How can a small helical binder cover a stretch of hydrophobic β-strands while also satisfying the polar groups in the loops around them? This is the problem posed by a site on a cupin domain protein from the Parcubacteria group. All structures and binding outcomes here are computed, and none has been measured.

Target sequence: MIHVHSGETPWTERPGYSKKPLVTGDQIGAPGTLVQLLRIRPGEVADSHFHKGCTEVFYFPGEAGEWTVNGQKVHIQTGDVLVIQPGDHHTVRNSGTEDVVYIAFKVNVVEDDYFESKQA

Starting binder sequence: GFFDFFFNLSGEDFEEFAEIARELTRAMRKAQRDMRENGGFKSEEDKEEFLRALRKFADFFGRIEEEQRQQ

Predicted starting complex, target first:
């Protein structure tokens, strides 16, 4: 049995978003994976970036915020899944009044896999 | 809330999640190879496997949320 107390795991702050690791690949028998929570607070923007190694699978249990992937706005409804493949440039903005919180399942996790999109 | 409830799962629910996650991992790795090598899925069967894995993933969370609301 594996039990993770989400409330006892602190948020790690990054520019424009917060993250919290919940479940490792070893805990679920899927090496190279990671389950995280992501949080975008009101008024925050997770800057456009991409990954070279990992695929991210996002599940949105509530409001998802405003997503742009490879320059295209993506409409996301509650309960949707979004797959971000290596090389997909993505950004999310929370223009609302409540936290946007969603689940990220990352596959093929490698170190130093965050790359900024070109600055304007 | 929902996220606190999710990570207090019973052993049976966690094992179900783990199986779904392993299936999803295989599907995502196959999709990543297909995109890299072909610029798209190699077959409709591969695409359907990918979508099925995603549906199971989403359905798991939808079920857990519904059960929390009824408790």
């Amino acid at each position: 049995m594996i039990h993770v107390h989400s409330g006892e795991t602190p948020w790690t702050e990054r520019p424009g978003y917060s993250k919290k690791p919940l479940v490792t690949g070893d805990q679920i028998g899927a090496p190279g994976t990671l389950v995280q929570l992501l949080r975008i607070r009101p008024g925050e923007v997770a800057d456009s970036h991409f990954h070279k190694g990992c695929t991210e699978v996002f599940y949105f249990p509530g409001e998802a915020g405003e997503w742009t992937v490879n320059g295209q706005k993506v409409h996301i409804q509650t309960g949707d899944v979004l797959v971000i493949q290596p090389g997909d440039h993505h950004t999310v903005r929370n223009s609302g009044t409540e936290d946007v919180v969603y689940i990220a399942f990352k596959v093929n996790v490698v170190e130093d896999d965050y790359f900024e999109s070109k600055q304007a | 809330g929902f996220f606190d409830f999710f990570f207090n799962l019973s052993g049976e629910d966690f094992e179900e999640f783990a199986e779904i996650a392993r299936e999803l991992t295989r599907a995502m790795r196959k999709a990543q190879r297909d995109m890299r090598e072909n610029g798209g899925f190699k077959s409709e069967e591969d695409k359907e496997e990918f979508l099925r894995a995603l549906r199971k993933f989403a359905d798991f969370f939808g079920r857990i949320e519904e059960e929390q609301r009824q408790q």

The binder has 71 residues and meets the target with three helices. Each design adds mutations to the parent, the best design up to that point. Mutations are always in the binder.

## Design 1

What do Phe2Val in helix 1 and Ala21Leu in helix 2 do to the starting binder?

Together they are predicted to strengthen binding. Leu21 keeps alanine's contact with target Phe105 and also reaches target Ile28, plausibly filling spare hydrophobic space. The smaller Val2 stays against target Pro61 but releases target Ile103, which binder Phe6 now touches. Neither mutation is tested alone, and both pass into the new parent.

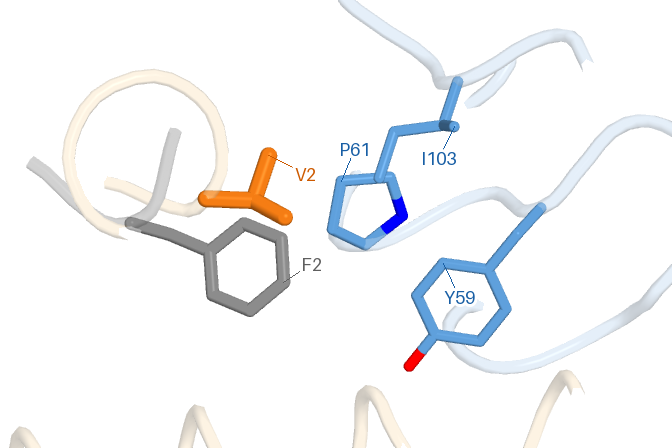
Phe2Val is shown with the old side chain in gray, the new one in orange, and target Tyr59, Pro61 and Ile103 in blue. These views use one predicted model apiece and draw its polar contacts as dashes; the description keeps to bonds found in a majority of the models.

## Design 2

How does helix 1 respond to Phe3Tyr and Phe7Met?

Binding is predicted to weaken. Tyr3 retains target Leu37 and adds Val101. However, Phe7 lies against target His5, Ser6, Gly7 and Leu22, whereas Met7 only grazes Ser6 and Gly7. The looser fit may contribute, and the parent stays.

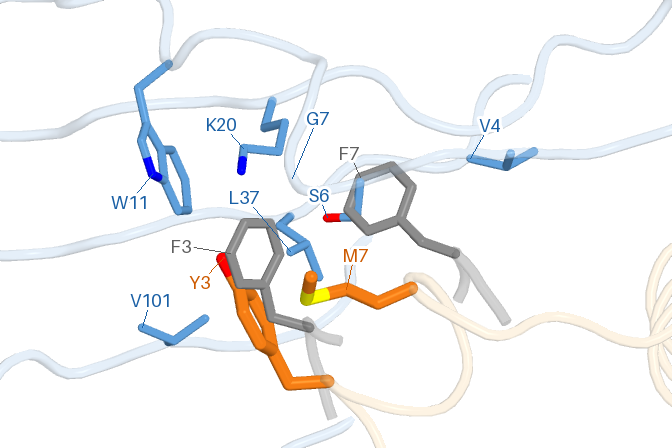
Phe3Tyr and Phe7Met are shown with target Ser6, Gly7, Leu37 and Val101.

## Design 3

What follows from Phe3Trp together with Glu15Leu in helix 2?

The pair is predicted to impair binding severely and is dropped. The bulkier Trp3 trades target Leu37 for Pro61 and Val101, and binder Phe6 loses target Ile103, suggesting that helix 1 shifts. Position 15 has no lasting target contact with either side chain, though an indirect effect is possible.

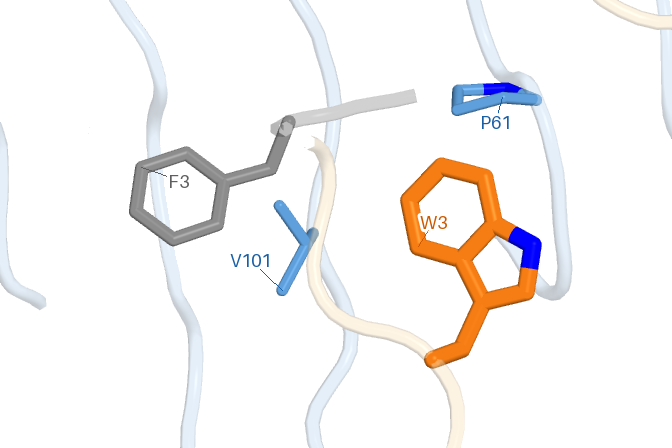
Phe3Trp is shown near target Pro61 and Val101, with the old binder laid onto the new pose.

## Design 4

What happens when Phe3Glu, Met35Lys and Gly62Asp add a charge to each helix?

The trio is predicted to improve binding and is carried forward. Glu3 keeps phenylalanine's contact with target Leu37 and forms a salt bridge with target Lys20, plausibly because it combines a short nonpolar stem with an acidic tip. Lys35 only brushes target Gln85, Pro86 and Asp88, and Asp62 is similarly peripheral to target Tyr59. The salt bridge is an attractive explanation, but it is not isolated.

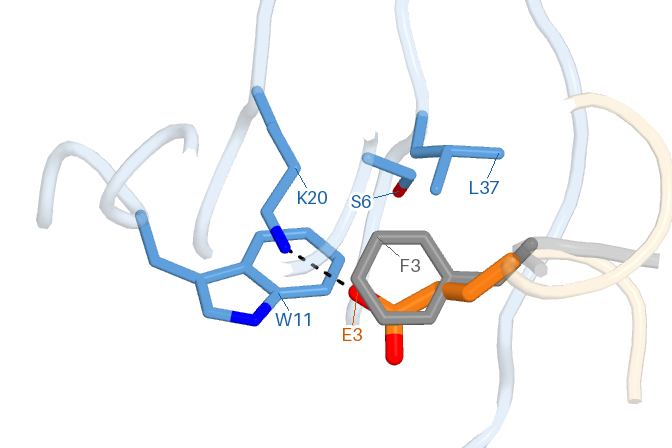
Phe3Glu is shown with target Ser6, Trp11, Lys20 and Leu37.

## Design 5

How do Asn8Trp, Arg29Ser and Ala58Tyr, one in each helix, affect the parent?

They are predicted to weaken binding greatly, leaving no reliable model of the complex, so the parent stands. Its Arg29 lies along target Val107 and hydrogen bonds to Asn108 and the Pro31 backbone, a span serine probably cannot cover. Tyrosine may also crowd the spot where Ala58 meets target Tyr59. Asn8 only skims target His3.

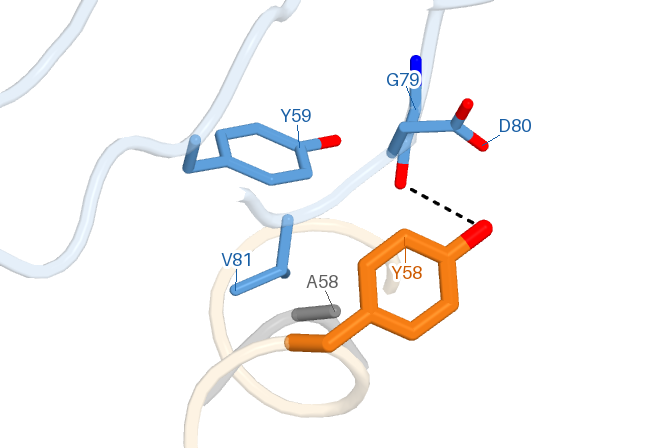
Ala58Tyr is shown with target Tyr59, Gly79, Asp80 and Val81.

## Design 6

What is the effect of Gln32Glu in helix 2 with Phe61Leu in helix 3?

This combination is predicted to impair binding and is not kept. Gln32 hydrogen bonds to target Thr55, Asn108 and the Gly53 backbone, while Glu32 retains only the contact with target Pro86. A carboxylate cannot donate hydrogen bonds as an amide can, which may explain the loss. Leu61 preserves phenylalanine's contacts with target Tyr59 and Ile103.

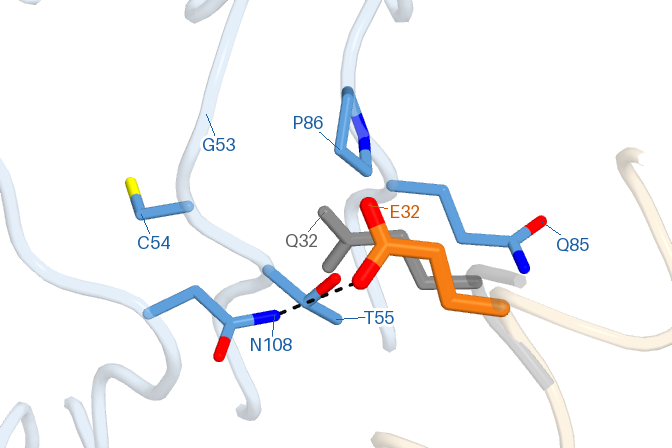
Gln32Glu is shown with target Gly53, Thr55, Pro86 and Asn108.

## Design 7

Where do Phe7Asn in helix 1 and Arg22Trp and Leu24Arg in helix 2 lead?

Predicted binding weakens sharply, with no dependable placement of the binder, and all are discarded. In the parent, Leu24 rests on target Val57 and Phe105, a greasy surface likely to suit a charge poorly. Arg22 hydrogen bonds to the backbone of target Ile28, and Phe7 makes a backbone hydrogen bond to target His3. Any of these mutations could contribute.

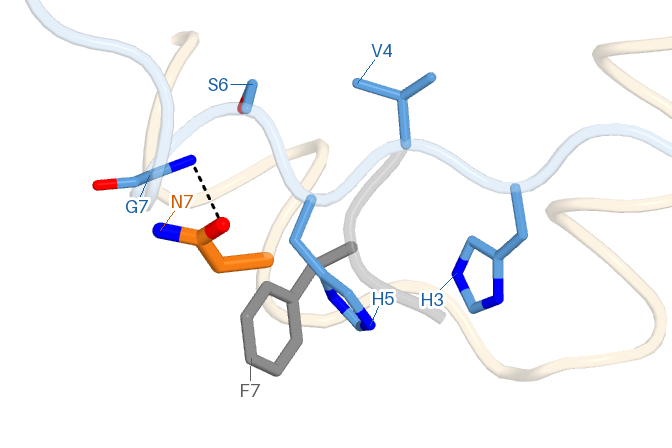
Phe7Asn is shown beside the target stretch from His3 to Gly7.

## Design 8

What comes of Glu3Lys in helix 1 and Lys35Leu in helix 2?

They are predicted to impair binding heavily, so the parent is retained. Lys3 loses both the salt bridge to target Lys20 and the contact with Leu37, and finds no stable partner. Repulsion between the lysines is a reasonable inference. Leu35 settles against target Gln85, but any benefit is outweighed.

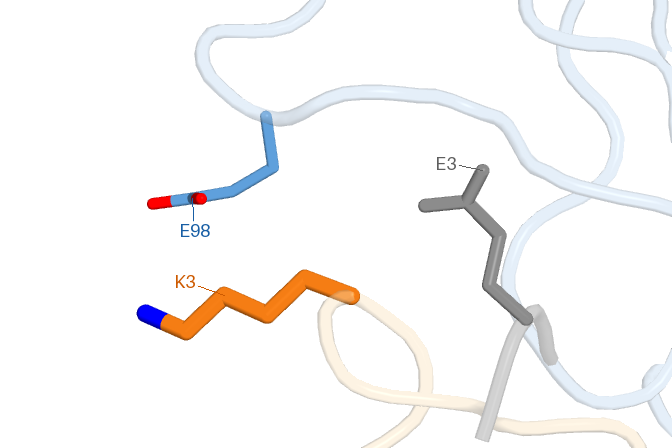
Glu3Lys is shown with target Glu98, with the old binder laid onto the new pose.

## Design 9

How does the binder fare with Lys35Ser, plus Phe57Ala and Phe61Gln in helix 3?

The prediction is for much weaker binding, with no trustworthy complex, and the design is set aside. The parent's Phe57 covers target Val57, Tyr59 and Phe105, and its Phe61 covers target Tyr59 and Ile103. Shrinking one and making the other polar probably strips away much of the hydrophobic interface. Lys35 has little contact to lose.

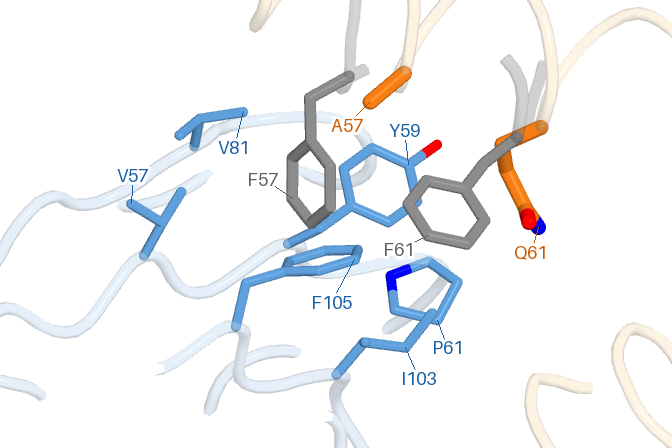
Phe57Ala and Phe61Gln are shown with target Val57, Tyr59, Ile103 and Phe105.

## Design 10

What do Phe6Trp, Leu21Ile and Phe57Gln do across the three helices?

They are predicted to weaken binding greatly and are left behind, as the binder cannot be placed with confidence. Glutamine probably replaces the ring at binder position 57 poorly. Tryptophan may be too large where Phe6 meets target Val4 and Leu22, and isoleucine branches closer to the backbone than Leu21, which could disturb the fit against target Ile28 and Phe105.

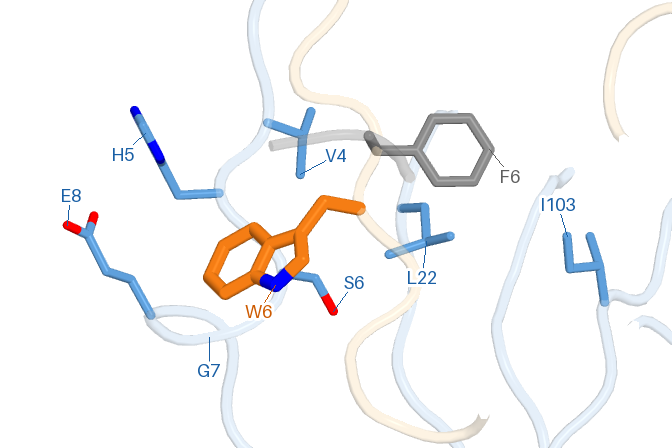
Phe6Trp is shown with target Val4, Leu22 and Ile103.

## Design 11

What results from the smaller side chains of Phe6Leu, Phe14Leu and Asp62Ser?

Binding is predicted to be strongly impaired, and the parent remains. Phe14 in helix 2 spans target Ile2, Val23 and Ile28, but Leu14 hardly reaches even Ile2. Leu6 keeps target Leu22 and loses Val4. Leucine thus seems too small for this patch, at one position or both. Ser62, like aspartate, only grazes target Tyr59.

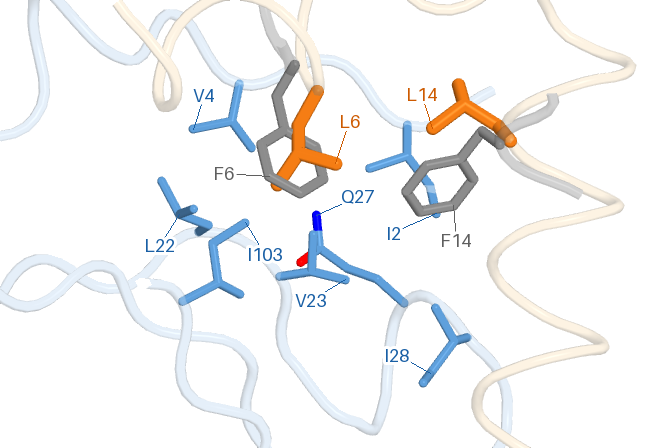
Phe14Leu and Phe6Leu are shown with target Ile2, Val4, Leu22, Val23 and Ile28.

## Design 12

How do Phe7Tyr, Gln32Asp and Leu54Tyr, spread over the helices, compare with the parent?

They are predicted to weaken binding substantially and are not adopted. The shorter Asp32 still hydrogen bonds to target Thr55 but loses Gly53, Asn108 and Pro86, again suggesting that an acid cannot do glutamine's job. Tyr7 keeps the backbone hydrogen bond to target His3 and adds contact with His5, while Tyr54 touches target Val57 as well as Val83. Whether the tyrosines help or harm is unresolved.

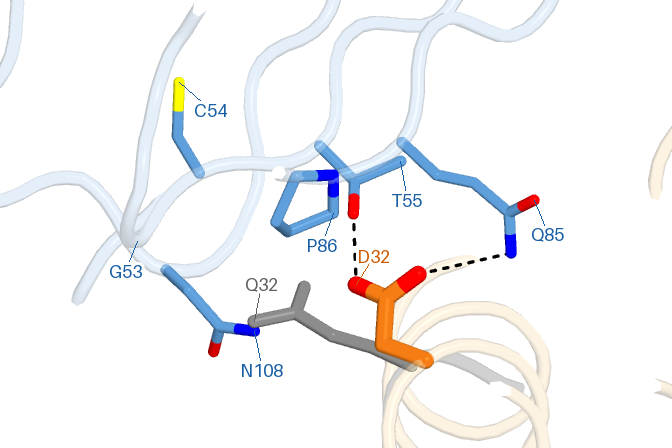
Gln32Asp is shown with target Gly53, Thr55, Pro86 and Asn108.

## Design 13

What happens with the glutamines introduced by Lys35Gln and Phe50Gln?

Predicted binding is essentially unchanged, and the parent is kept. Gln35 remains at the fringe near target Gln85. In helix 3, Gln50 gives up phenylalanine's contact with target Val83, which binder Met28 also loses. These contacts appear dispensable, unless opposing effects cancel.

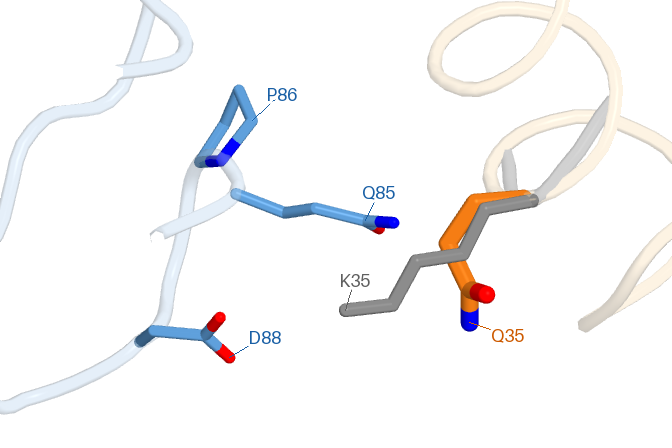
Lys35Gln is shown with target Gln85, Pro86 and Asp88.

## Design 14

How does helix 2 take Gly11Lys and Leu21Phe?

The pair is predicted to impair binding markedly and goes no further. Phe21 keeps target Ile28 and Phe105 and adds Ala30, Thr33 and Val35, so its own contacts do not explain the result. The ring may overfill the space, since binder Phe6 loses target Val4 and binder Phe50 loses target Val83. Position 11 makes no sustained target contact, but replacing glycine could strain the binder's backbone.

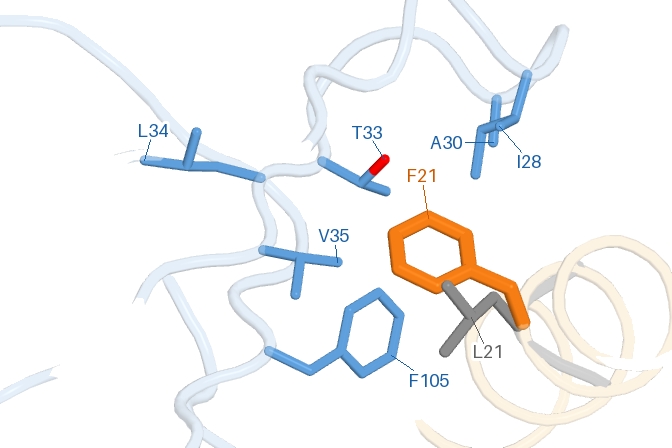
Leu21Phe is shown with target Ile28, Ala30, Thr33, Val35 and Phe105.

## Design 15

What is the outcome of Phe17Leu in helix 2 with Phe50Thr and Phe61Gln in helix 3?

A large weakening of binding is predicted, with no credible bound arrangement, so the parent holds. Phe17 only brushes target Val35, and design 13 tolerates losing Phe50. Suspicion therefore falls on Gln61, a polar replacement facing target Tyr59 and Ile103, as in design 9. Removing three rings could also disturb the binder's own fold.

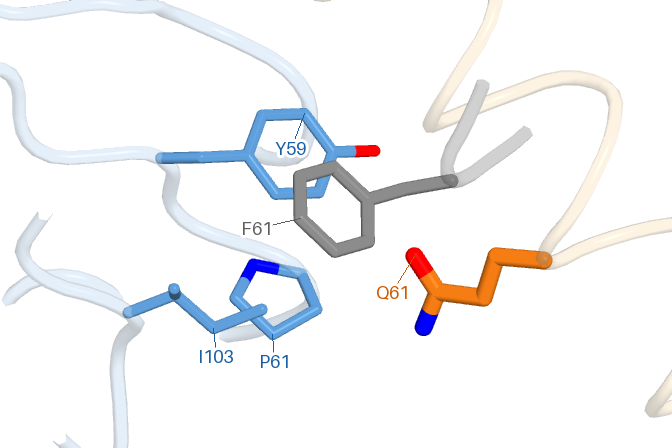
Phe61Gln is shown with target Tyr59, Pro61 and Ile103.

## Design 16

What does Phe7Asp in helix 1 do alongside Phe61Leu and Glu65Met in helix 3?

These mutations are predicted to strengthen binding, and all are kept. Asp7 preserves the backbone hydrogen bond to target His3, lies against His5 and Ser6, and adds a hydrogen bond to the Ser6 backbone. Met65 reaches target Pro61, where glutamate has no lasting contact, and binder Phe6 gains target Val23 and Val35. The credit cannot be divided. Leu61 again retains target Tyr59 and Ile103, suggesting that Gln32Glu is the main liability in design 6.

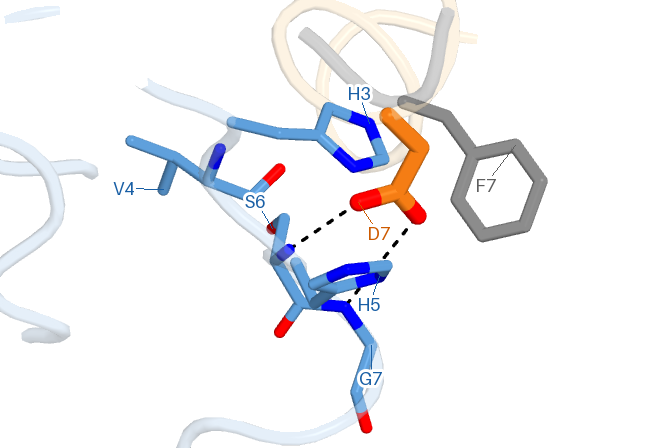
Phe7Asp is shown beside target His3, His5 and Ser6.

## What the target wants

Design 16 is the best overall, with a confidently modelled interface and much stronger predicted binding than the start. It carries Phe2Val, Phe3Glu, Phe7Asp, Ala21Leu, Met35Lys, Phe61Leu, Gly62Asp and Glu65Met.

Final binder sequence: GVEDFFDNLSGEDFEEFAEILRELTRAMRKAQRDKRENGGFKSEEDKEEFLRALRKFADFLDRIMEEQRQQ

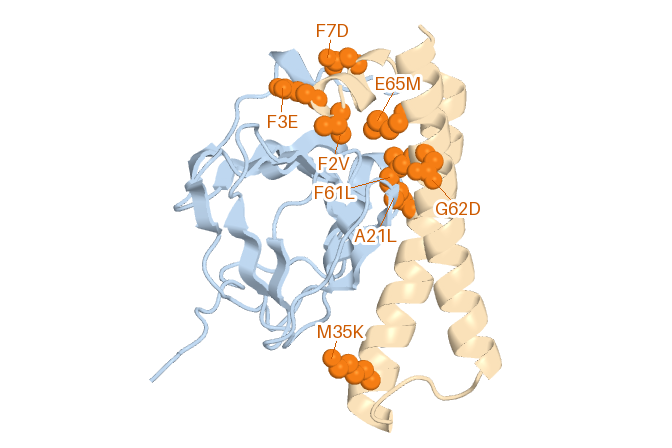
The whole final complex is shown with the target in pale blue, the binder in pale orange, and side chains that differ from the start as orange spheres.

The predictions favor a closely fitted hydrophobic center, although every design changes several residues, so preferences at single positions are inferences. Binder Phe6 and Phe14 cover the target patch around Ile2, Val4, Leu22 and Val23. Binder Leu21, Leu24, Met28 and Phe57 cover the region around target Val57 and Phe105. Binder position 61 suits leucine or phenylalanine against target Tyr59 and Ile103, with Val2 and Met65 meeting target Pro61 nearby.

At the rim, the predictions favor the binder's Gln32 amide and the long reach of Arg22 and Arg29 to target backbone groups. Acids suit binder positions 3 and 7, though in the final model Glu3 makes a backbone hydrogen bond to target Ser6 and its earlier salt bridge is absent. Binder Lys35 now pairs with target Asp88, and Asp62 hydrogen bonds to target Tyr59. Positions 35 and 50 nevertheless appear to tolerate glutamine.

The predictions argue against acids at binder position 32, lysine or bulkier rings at 3, smaller side chains at 6 and 14, a ring at 21, and polar or tiny replacements at 24, 57 and 61.